# Nanobody mutations against a DUF6924 domain-containing protein

Target, the DUF6924 domain-containing protein from Actinacidiphila glaucinigra: MRSFSRADERRDFEAVIIRTDYRDERAWRLVKNALSKSPLGIIEKCPPNAWIVDDPEWSGASVDEVLDVVDSSDALKGLQVLFMADGVAMQAAHHALMVVTTESQDESYGEEICEETMKFGRVFRTLPEEVHSIHVDLELANMGFDDFAAAAHDDPQDIYRS

Starting nanobody (VHH), numbered sequentially along the chain: QVQLQESGGGLVQPGGSLRLSCAASGRISSNAGYSWFRQAPGKEREFVAVARFSRGLTFYADSVQGRFTVSRDDAKNTVYLQMNSLKPEDTAVYYCAIGEVLRGGRYKEYWGQGTQVTVSS

Modelled complex:
């Protein structure tokens, strides 16, 4: 059964990145290298921090399977977003990761007449170097998930880049 | 609709202090983020501080770290920016912004009209 073994130890502003493809270790090393070069983004003093879940139990996990485990984890309550390094991230030259909203449905979130739910879906792709800034901006409510997703949709490759 | 009104700006000498207030009218979800930005003449608007009080998270621009503090008074629906050890380079129009995260990934942003802070001898 899949679980987040160190969820209780997650630090403030630590992005959660889940590896779901285990077929190519050289590709994975390139993804990790790209992640290590993440710029500070809008909040310059927040150093890049990432919790990389590199456990073969996650091999082939879908977005829904990942979200189910997140929803059952009390320690990840309030997480705004997570990132998945899947087969596409491994094989594409730009190594773009999936960005997945972990939106809560509780009363701490604002209400709006629901005419368009998840306008851009719950997933978009981002360059690895943008991971830290997306995570921090969503954690701080400086931007919304749809703001990043819309920018990705406007990109010729459907990838968020600043 | 939520409306924001900043106050507390003015003229102050270097080394002095000011407290800016941002009063919100209307209901804001408890999970919102509260930000301060500033814009000096001829410059781009720049980030000053942000707080997500429901998460206990705050973050400050390097230029103000240790001198400015964001706080909130829930009873008054008001957010504050305490500015100490003010310098001439802090001279700007200061804006309060509130980011409300809505269900379904949506985001609403509310901005105040700004309040002038002038640091001059």

All structures and outcomes below were predicted computationally, with a focus on the binding interface, and none was measured.

## Val50→Tyr and Gly104→Val

This design greatly underperformed the starting baseline in silico. Val50 in CDR2 had rested on target Leu140, while Gly104 in CDR3 only grazed target Met118 and Asp146. Either larger side chain may have crowded the interface, but no reliable pose was obtained.

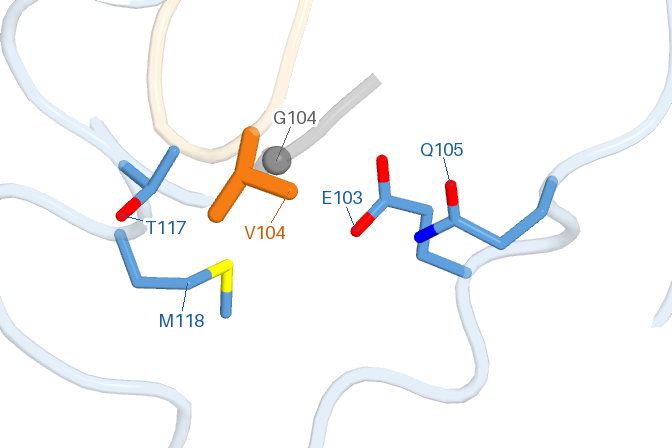
Gly104→Val overlaid on the earlier pose near target Thr117 and Met118, with the old side chain gray, the new one orange and target residues blue. Throughout, dashed lines are the polar contacts of just the one model drawn; the discussion ignores those that don't recur across predictions.

## Val101→Ile, Gly104→Ser and Tyr107→Ser

Computed binding went up, and these CDR3 mutations entered the baseline. Ile101 kept valine's contacts and also reached target Gly144, while Ser104 gained a hydrogen bond to target Glu112. Ser107 gave up tyrosine's bonds to the backbone of target Ala141 and Asn142 but bonded to target Asp147. Small hydroxyl groups plausibly suited these acidic partners, although no mutation was tested alone.

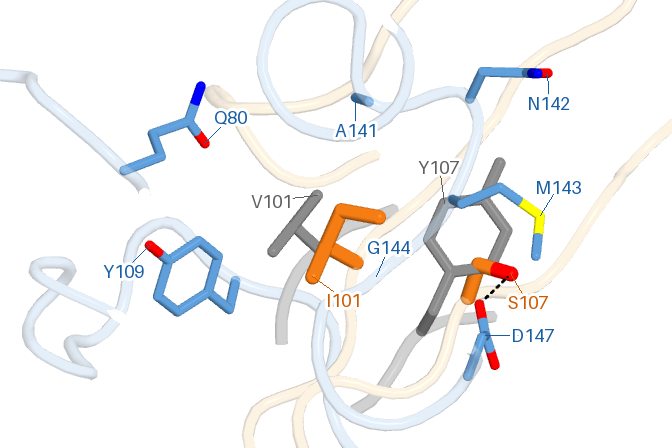
Tyr107→Ser and Val101→Ile near target Ala141, Gly144 and Asp147.

## Ser29→Phe, Asn31→Asp and Glu100→Tyr

The design came out far behind the baseline in the prediction and had no dependable pose. Ser29 and Asn31 in CDR1 had hydrogen-bonded to target Ser108, and Glu100 in CDR3 had lain against target Gly110. Added bulk or charge may have disturbed this stretch.

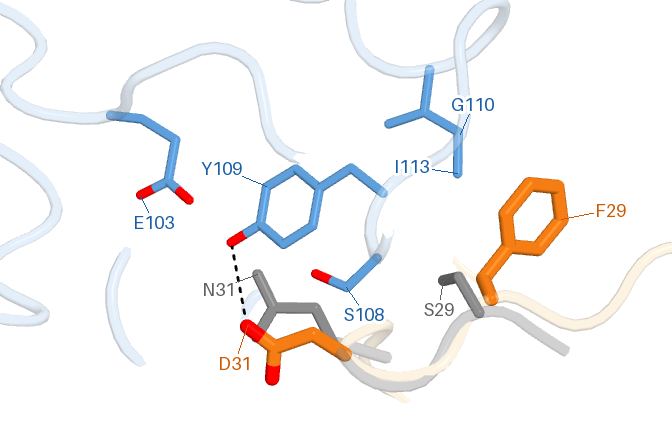
Asn31→Asp and Ser29→Phe near target Ser108 and Tyr109.

## Gly99→Thr

This CDR3 mutation outperformed the baseline in silico and was retained. Thr99 only brushed target Ala141 and Asn142, little more than glycine had. Elsewhere, Ser30 and Asn31 gained hydrogen bonds to target Ser108 as Ser29 lost one, and Arg52 formed a salt bridge with target Glu107. Threonine may have acted indirectly by restraining the loop.

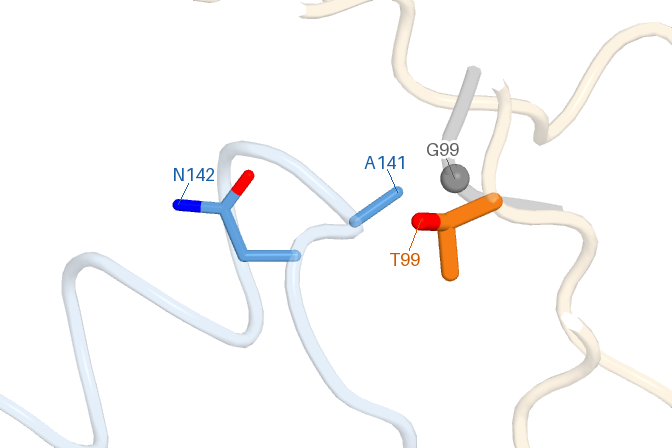
Gly99→Thr beside target Ala141 and Asn142.

## Ser29→Arg, Phe59→Ile and Ser107→Thr

Computed binding fell steeply from the baseline, leaving no trustworthy pose. Ser29 had touched target Tyr109, Phe59 in CDR2 had covered target Ile42, Ile43 and Leu140, and Ser107 had bonded to target Asp147. Branching close to the backbone at 59 or 107 may have fitted poorly, but the cause was unresolved.

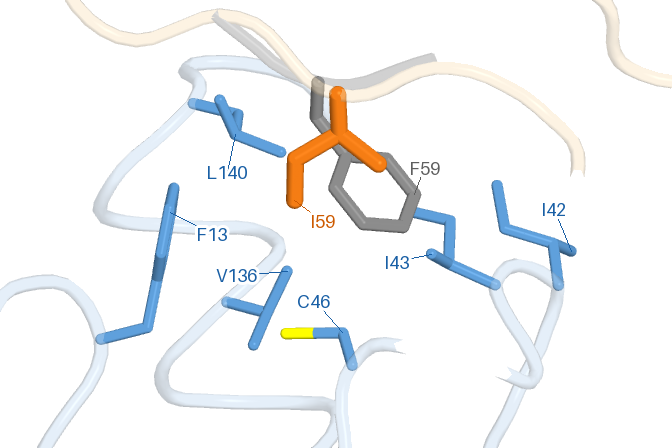
Phe59→Ile near target Ile42, Ile43 and Leu140.

## Thr99→Gly, Leu102→Ser and Gly105→Arg

These CDR3 mutations were predicted to bind much worse than the baseline, and no convincing complex emerged. Besides removing Thr99, they shortened Leu102, which had rested on target Gly110 and Glu112. Gly105 had formed backbone hydrogen bonds with target Phe145 and Asp146, a close approach that arginine might obstruct.

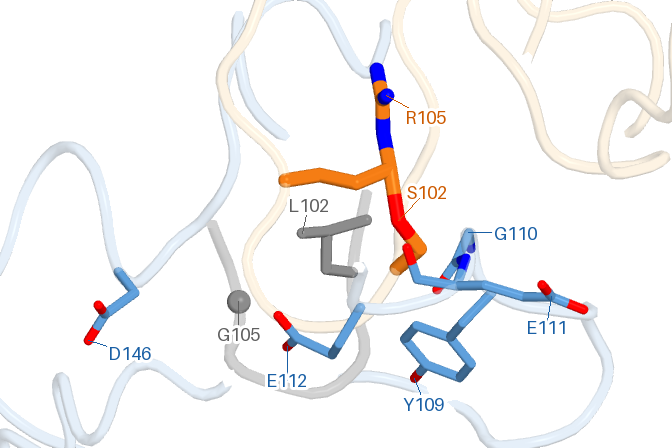
Gly105→Arg and Leu102→Ser overlaid on the earlier pose near target Gly110, Glu112 and Asp146.

## Glu100→Tyr

Alone, this mutation underperformed the baseline by a wide margin in silico. Tyrosine lost glutamate's packing on target Gly110 and only skimmed target Ser108 and Tyr109. Ser30 and Asn31 lost bonds to target Ser108, and the Arg52 salt bridge disappeared, suggesting that the ring unsettled neighboring loops.

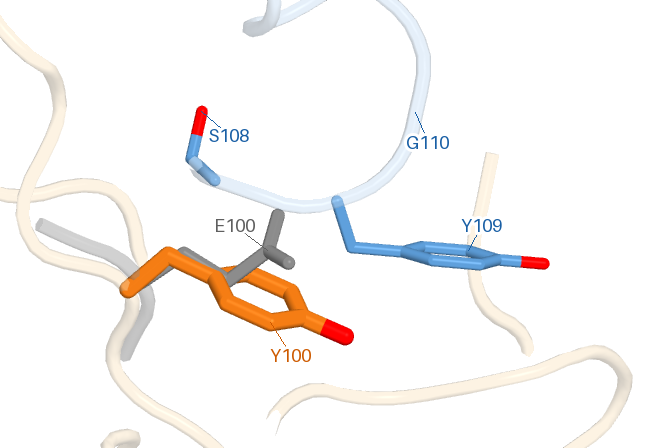
Glu100→Tyr near target Ser108, Tyr109 and Gly110.

## Leu102→Ile

The isoleucine design came out behind the baseline in the prediction. Leucine's packing on target Gly110 and Glu112 gave way to a faint contact with target Tyr109, and the same Ser30, Asn31 and Arg52 interactions were lost. As the residues are isomers, shape probably mattered more than hydrophobicity.

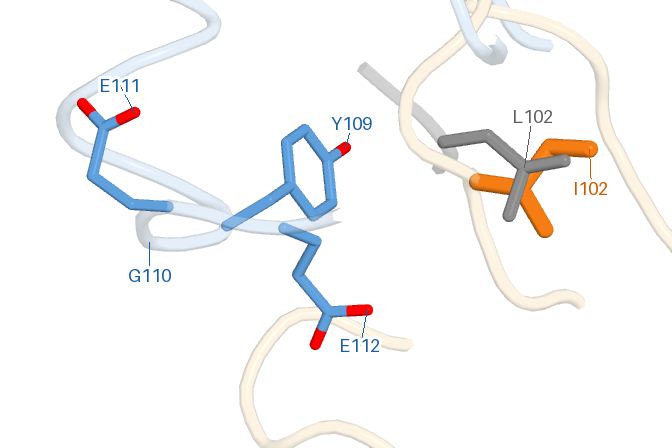
Leu102→Ile near target Tyr109, Gly110 and Glu112.

## Ser29→Thr and Asn31→Ile

With this CDR1 pair, computed binding dropped far below the baseline and the pose was uncertain. Ser29 had touched target Tyr109, while Asn31 had bonded to target Ser108 through both backbone and side chain. Isoleucine cannot supply the side-chain bond, which may have contributed.

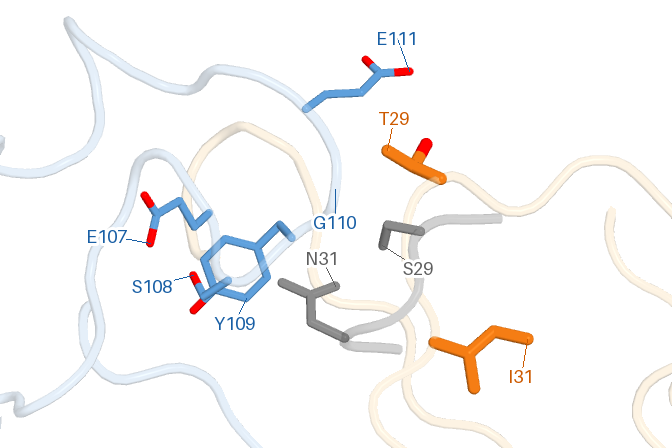
Ser29→Thr and Asn31→Ile near target Ser108 and Tyr109.

## Asn31→Asp and Glu100→Phe

The design was predicted to bind far worse than the baseline. Its pose shifted, Asp31 lost the bonds to target Ser108, and Phe100 found no stable contact. Aspartate lacks asparagine's donor group and may have been repelled by target Glu107, although the earlier tyrosine result also cast suspicion on the ring at 100.

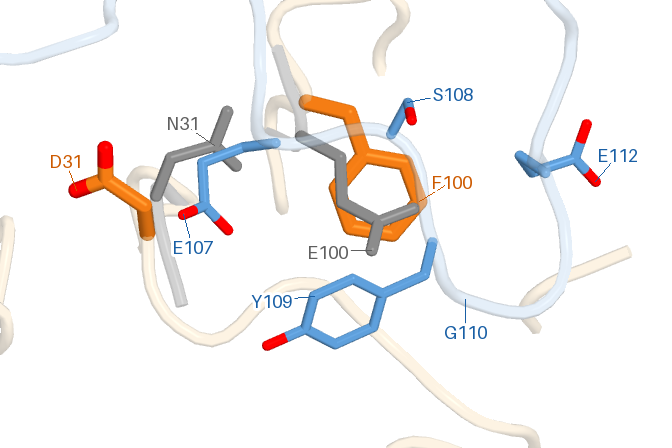
Asn31→Asp and Glu100→Phe near target Glu107, Ser108 and Gly110.

## Arg106→Gly

This CDR3 truncation underperformed the baseline in silico. Arginine had packed against target Asp146, whereas glycine made only glancing contacts nearby, and Phe59 and Ser107 also lost some packing. A long, positive side chain probably suited this acidic patch.

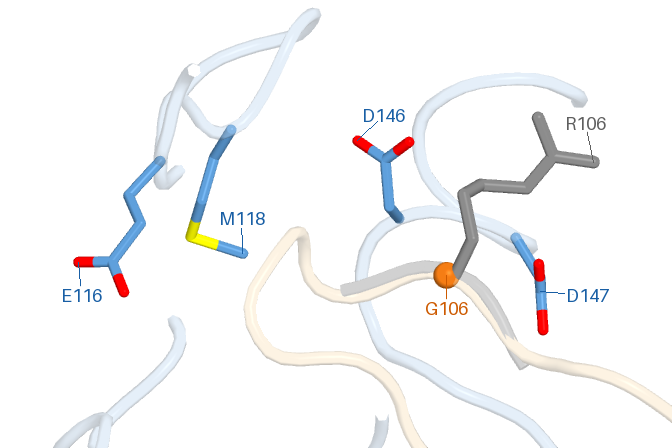
Arg106→Gly near target Asp146 and Asp147.

## Ser104→Ala

Computed binding went down relative to the baseline. Alanine kept the backbone hydrogen bond to target Glu112 and touched target Thr117, but serine's side-chain bond to Glu112 was gone, along with some Ser30, Asn31 and Arg52 interactions. The hydroxyl therefore appeared useful.

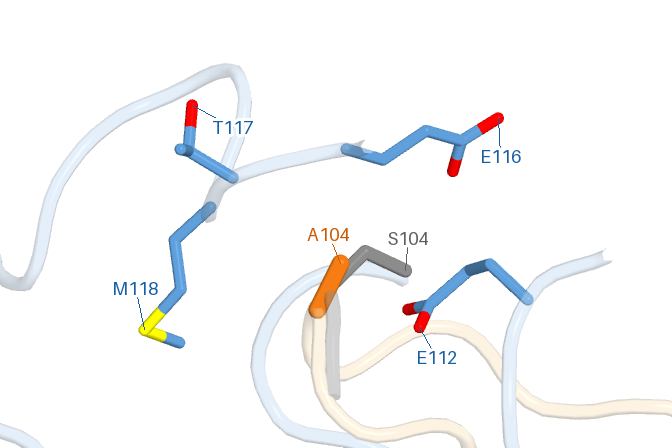
Ser104→Ala near target Glu112 and Thr117.

## Ile101→Val, Leu102→Ser and Ser104→Asp

In the prediction, the trio finished behind the baseline. Val101 lost packing on target Ala141 and the backbone bond to target Gly110, while Ser102 lost leucine's packing. Asp104 made neither of serine's bonds to target Glu112, consistent with repulsion between carboxylates.

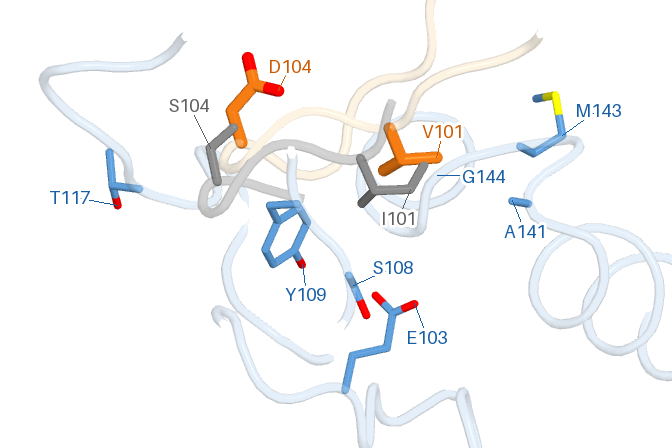
Ile101→Val and Ser104→Asp near target Thr117, Ala141 and Gly144.

## Ser30→Tyr, Arg52→Thr and Arg103→Phe

This design was predicted to bind much worse than the baseline and could not be placed reliably. Ser30 had bonded to target Ser108, and Arg103 had leaned on target Tyr109. Arg52 in CDR2 had paired with target Glu107 and bonded to the backbone of target Leu138 and Glu139, a network that threonine was probably too short to maintain.

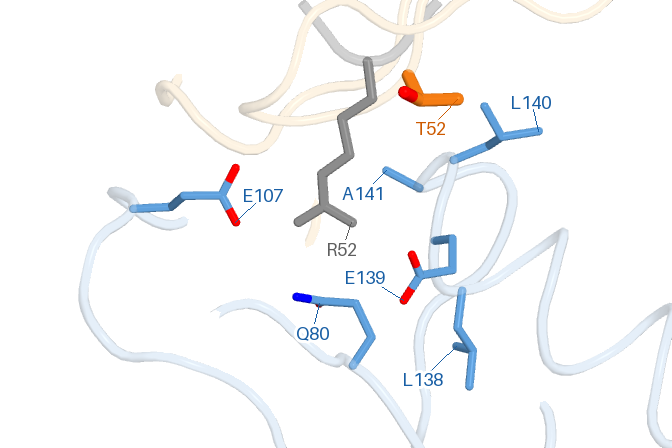
Arg52→Thr overlaid on the earlier pose near target Glu107, Leu138 and Glu139.

## Ser29→Phe and Phe59→Met

The pair came out ahead in the prediction and became the baseline. Phe29 made no lasting contact, whereas serine had touched target Tyr109. Met59 kept target Ile43 and Leu140, left Ile42, and reached Phe13, Cys46 and Val136. Framework Asp62 regained a salt bridge with target Lys45, while Arg52 lost its own with target Glu107. Flexible methionine may have filled the hydrophobic patch better, though its effect was not isolated.

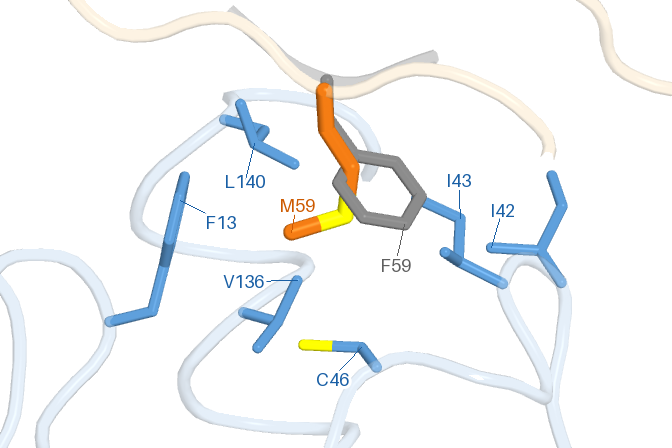
Phe59→Met among target Phe13, Ile43, Cys46, Val136 and Leu140.

## Ile101→Phe and Ser107→Gly

Computed binding fell sharply against the new baseline, with no credible pose. Ile101 had fitted against target Ala141 and Gly144, where a ring may have been too large. Glycine also removed the Ser107 hydroxyl that bonded to target Asp147.

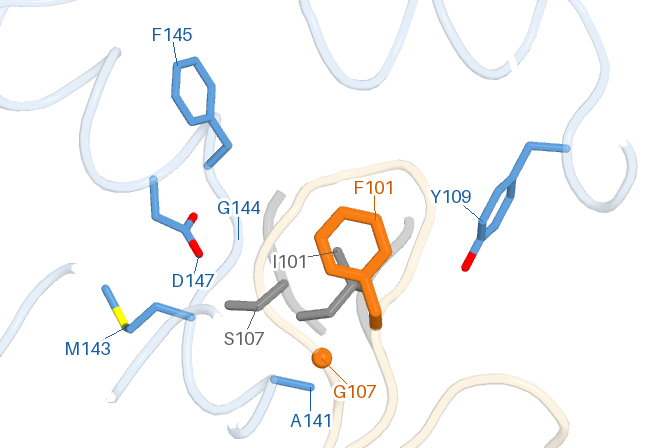
Ile101→Phe and Ser107→Gly near target Ala141, Gly144 and Asp147.

## Leu57→Phe, Thr58→Asp and Gly105→Ala

The combination greatly underperformed the baseline in silico, and its pose was unresolved. In CDR2, Leu57 had packed on target Asp12, Phe13 and Glu139, while Thr58 was peripheral. Extra charge near those acids may have been unfavorable, as may even a methyl group at Gly105, whose backbone met that of target Phe145 and Asp146.

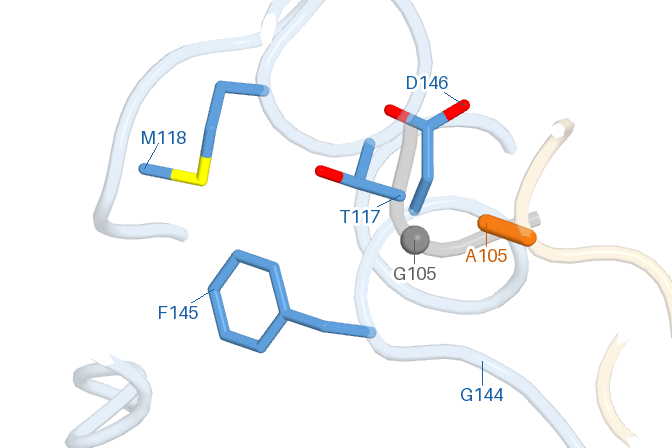
Gly105→Ala near target Phe145 and Asp146.

## Ala32→Leu and Arg103→Thr

This design landed far behind the baseline in the prediction and yielded no reliable complex. Ala32 in CDR1 had only grazed target Ala141, and Arg103 in CDR3 had rested on target Tyr109. These sparse contacts did not explain so large a loss.

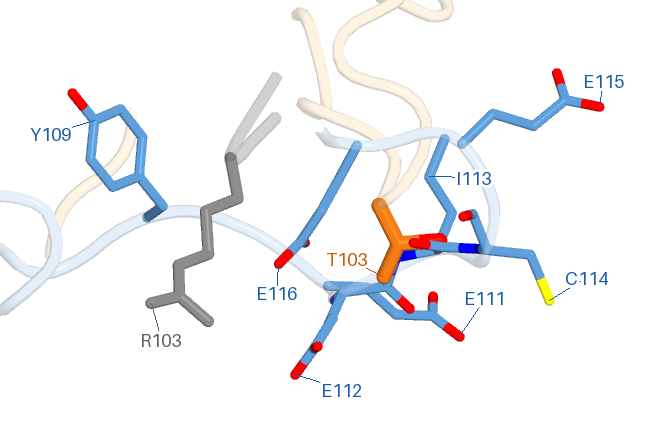
Arg103→Thr overlaid on the earlier pose near target Tyr109 and Glu112.

## Final design and target preferences

The best design carried Ser29→Phe, Phe59→Met, Gly99→Thr, Val101→Ile, Gly104→Ser and Tyr107→Ser. It was predicted to bind far better than the starting nanobody, with a confidently modelled interface.

Final sequence: QVQLQESGGGLVQPGGSLRLSCAASGRIFSNAGYSWFRQAPGKEREFVAVARFSRGLTMYADSVQGRFTVSRDDAKNTVYLQMNSLKPEDTAVYYCAITEILRSGRSKEYWGQGTQVTVSS

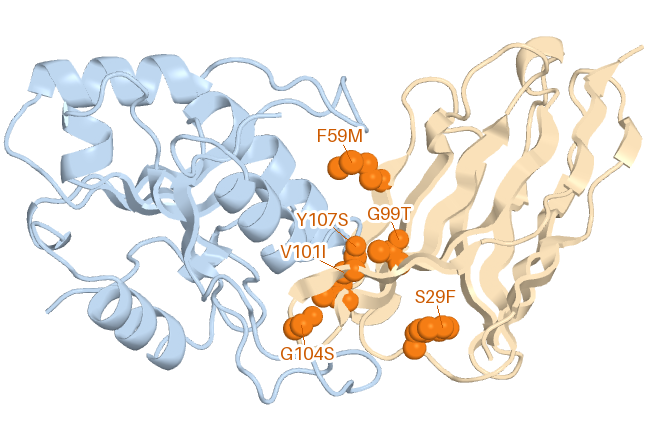
The final complex, with the target pale blue, the binder pale orange and side chains that differ from the start as orange spheres.

The predictions favored hydrophobic coverage of the target patch around Phe13, Ile43 and Leu140, supplied by binder Phe47, Val50, Leu57 and Met59. Around it, Arg52 donated hydrogen bonds to target Gln80 and the Leu138–Glu139 backbone, Arg55 bonded to the backbone of target Gly78, and Asp62 paired with target Lys45.

In CDR3, the favored pattern was threonine at 99, isoleucine at 101 against target Ala141 and Gly144, leucine at 102 and a hydroxyl at 104. Gly105 met the backbone of target Phe145 and Asp146, while Arg106 and Ser107 supplied positive charge and hydrogen bonds to target Asp146 and Asp147.

Single mutations argued against tyrosine at 100, isoleucine at 102, alanine at 104 and glycine at 106. With less certainty, because they were changed only in combination, the predictions also disfavored replacing Asn31, Arg52 or Arg103, enlarging Gly105, or adding acidic side chains beside the target's own.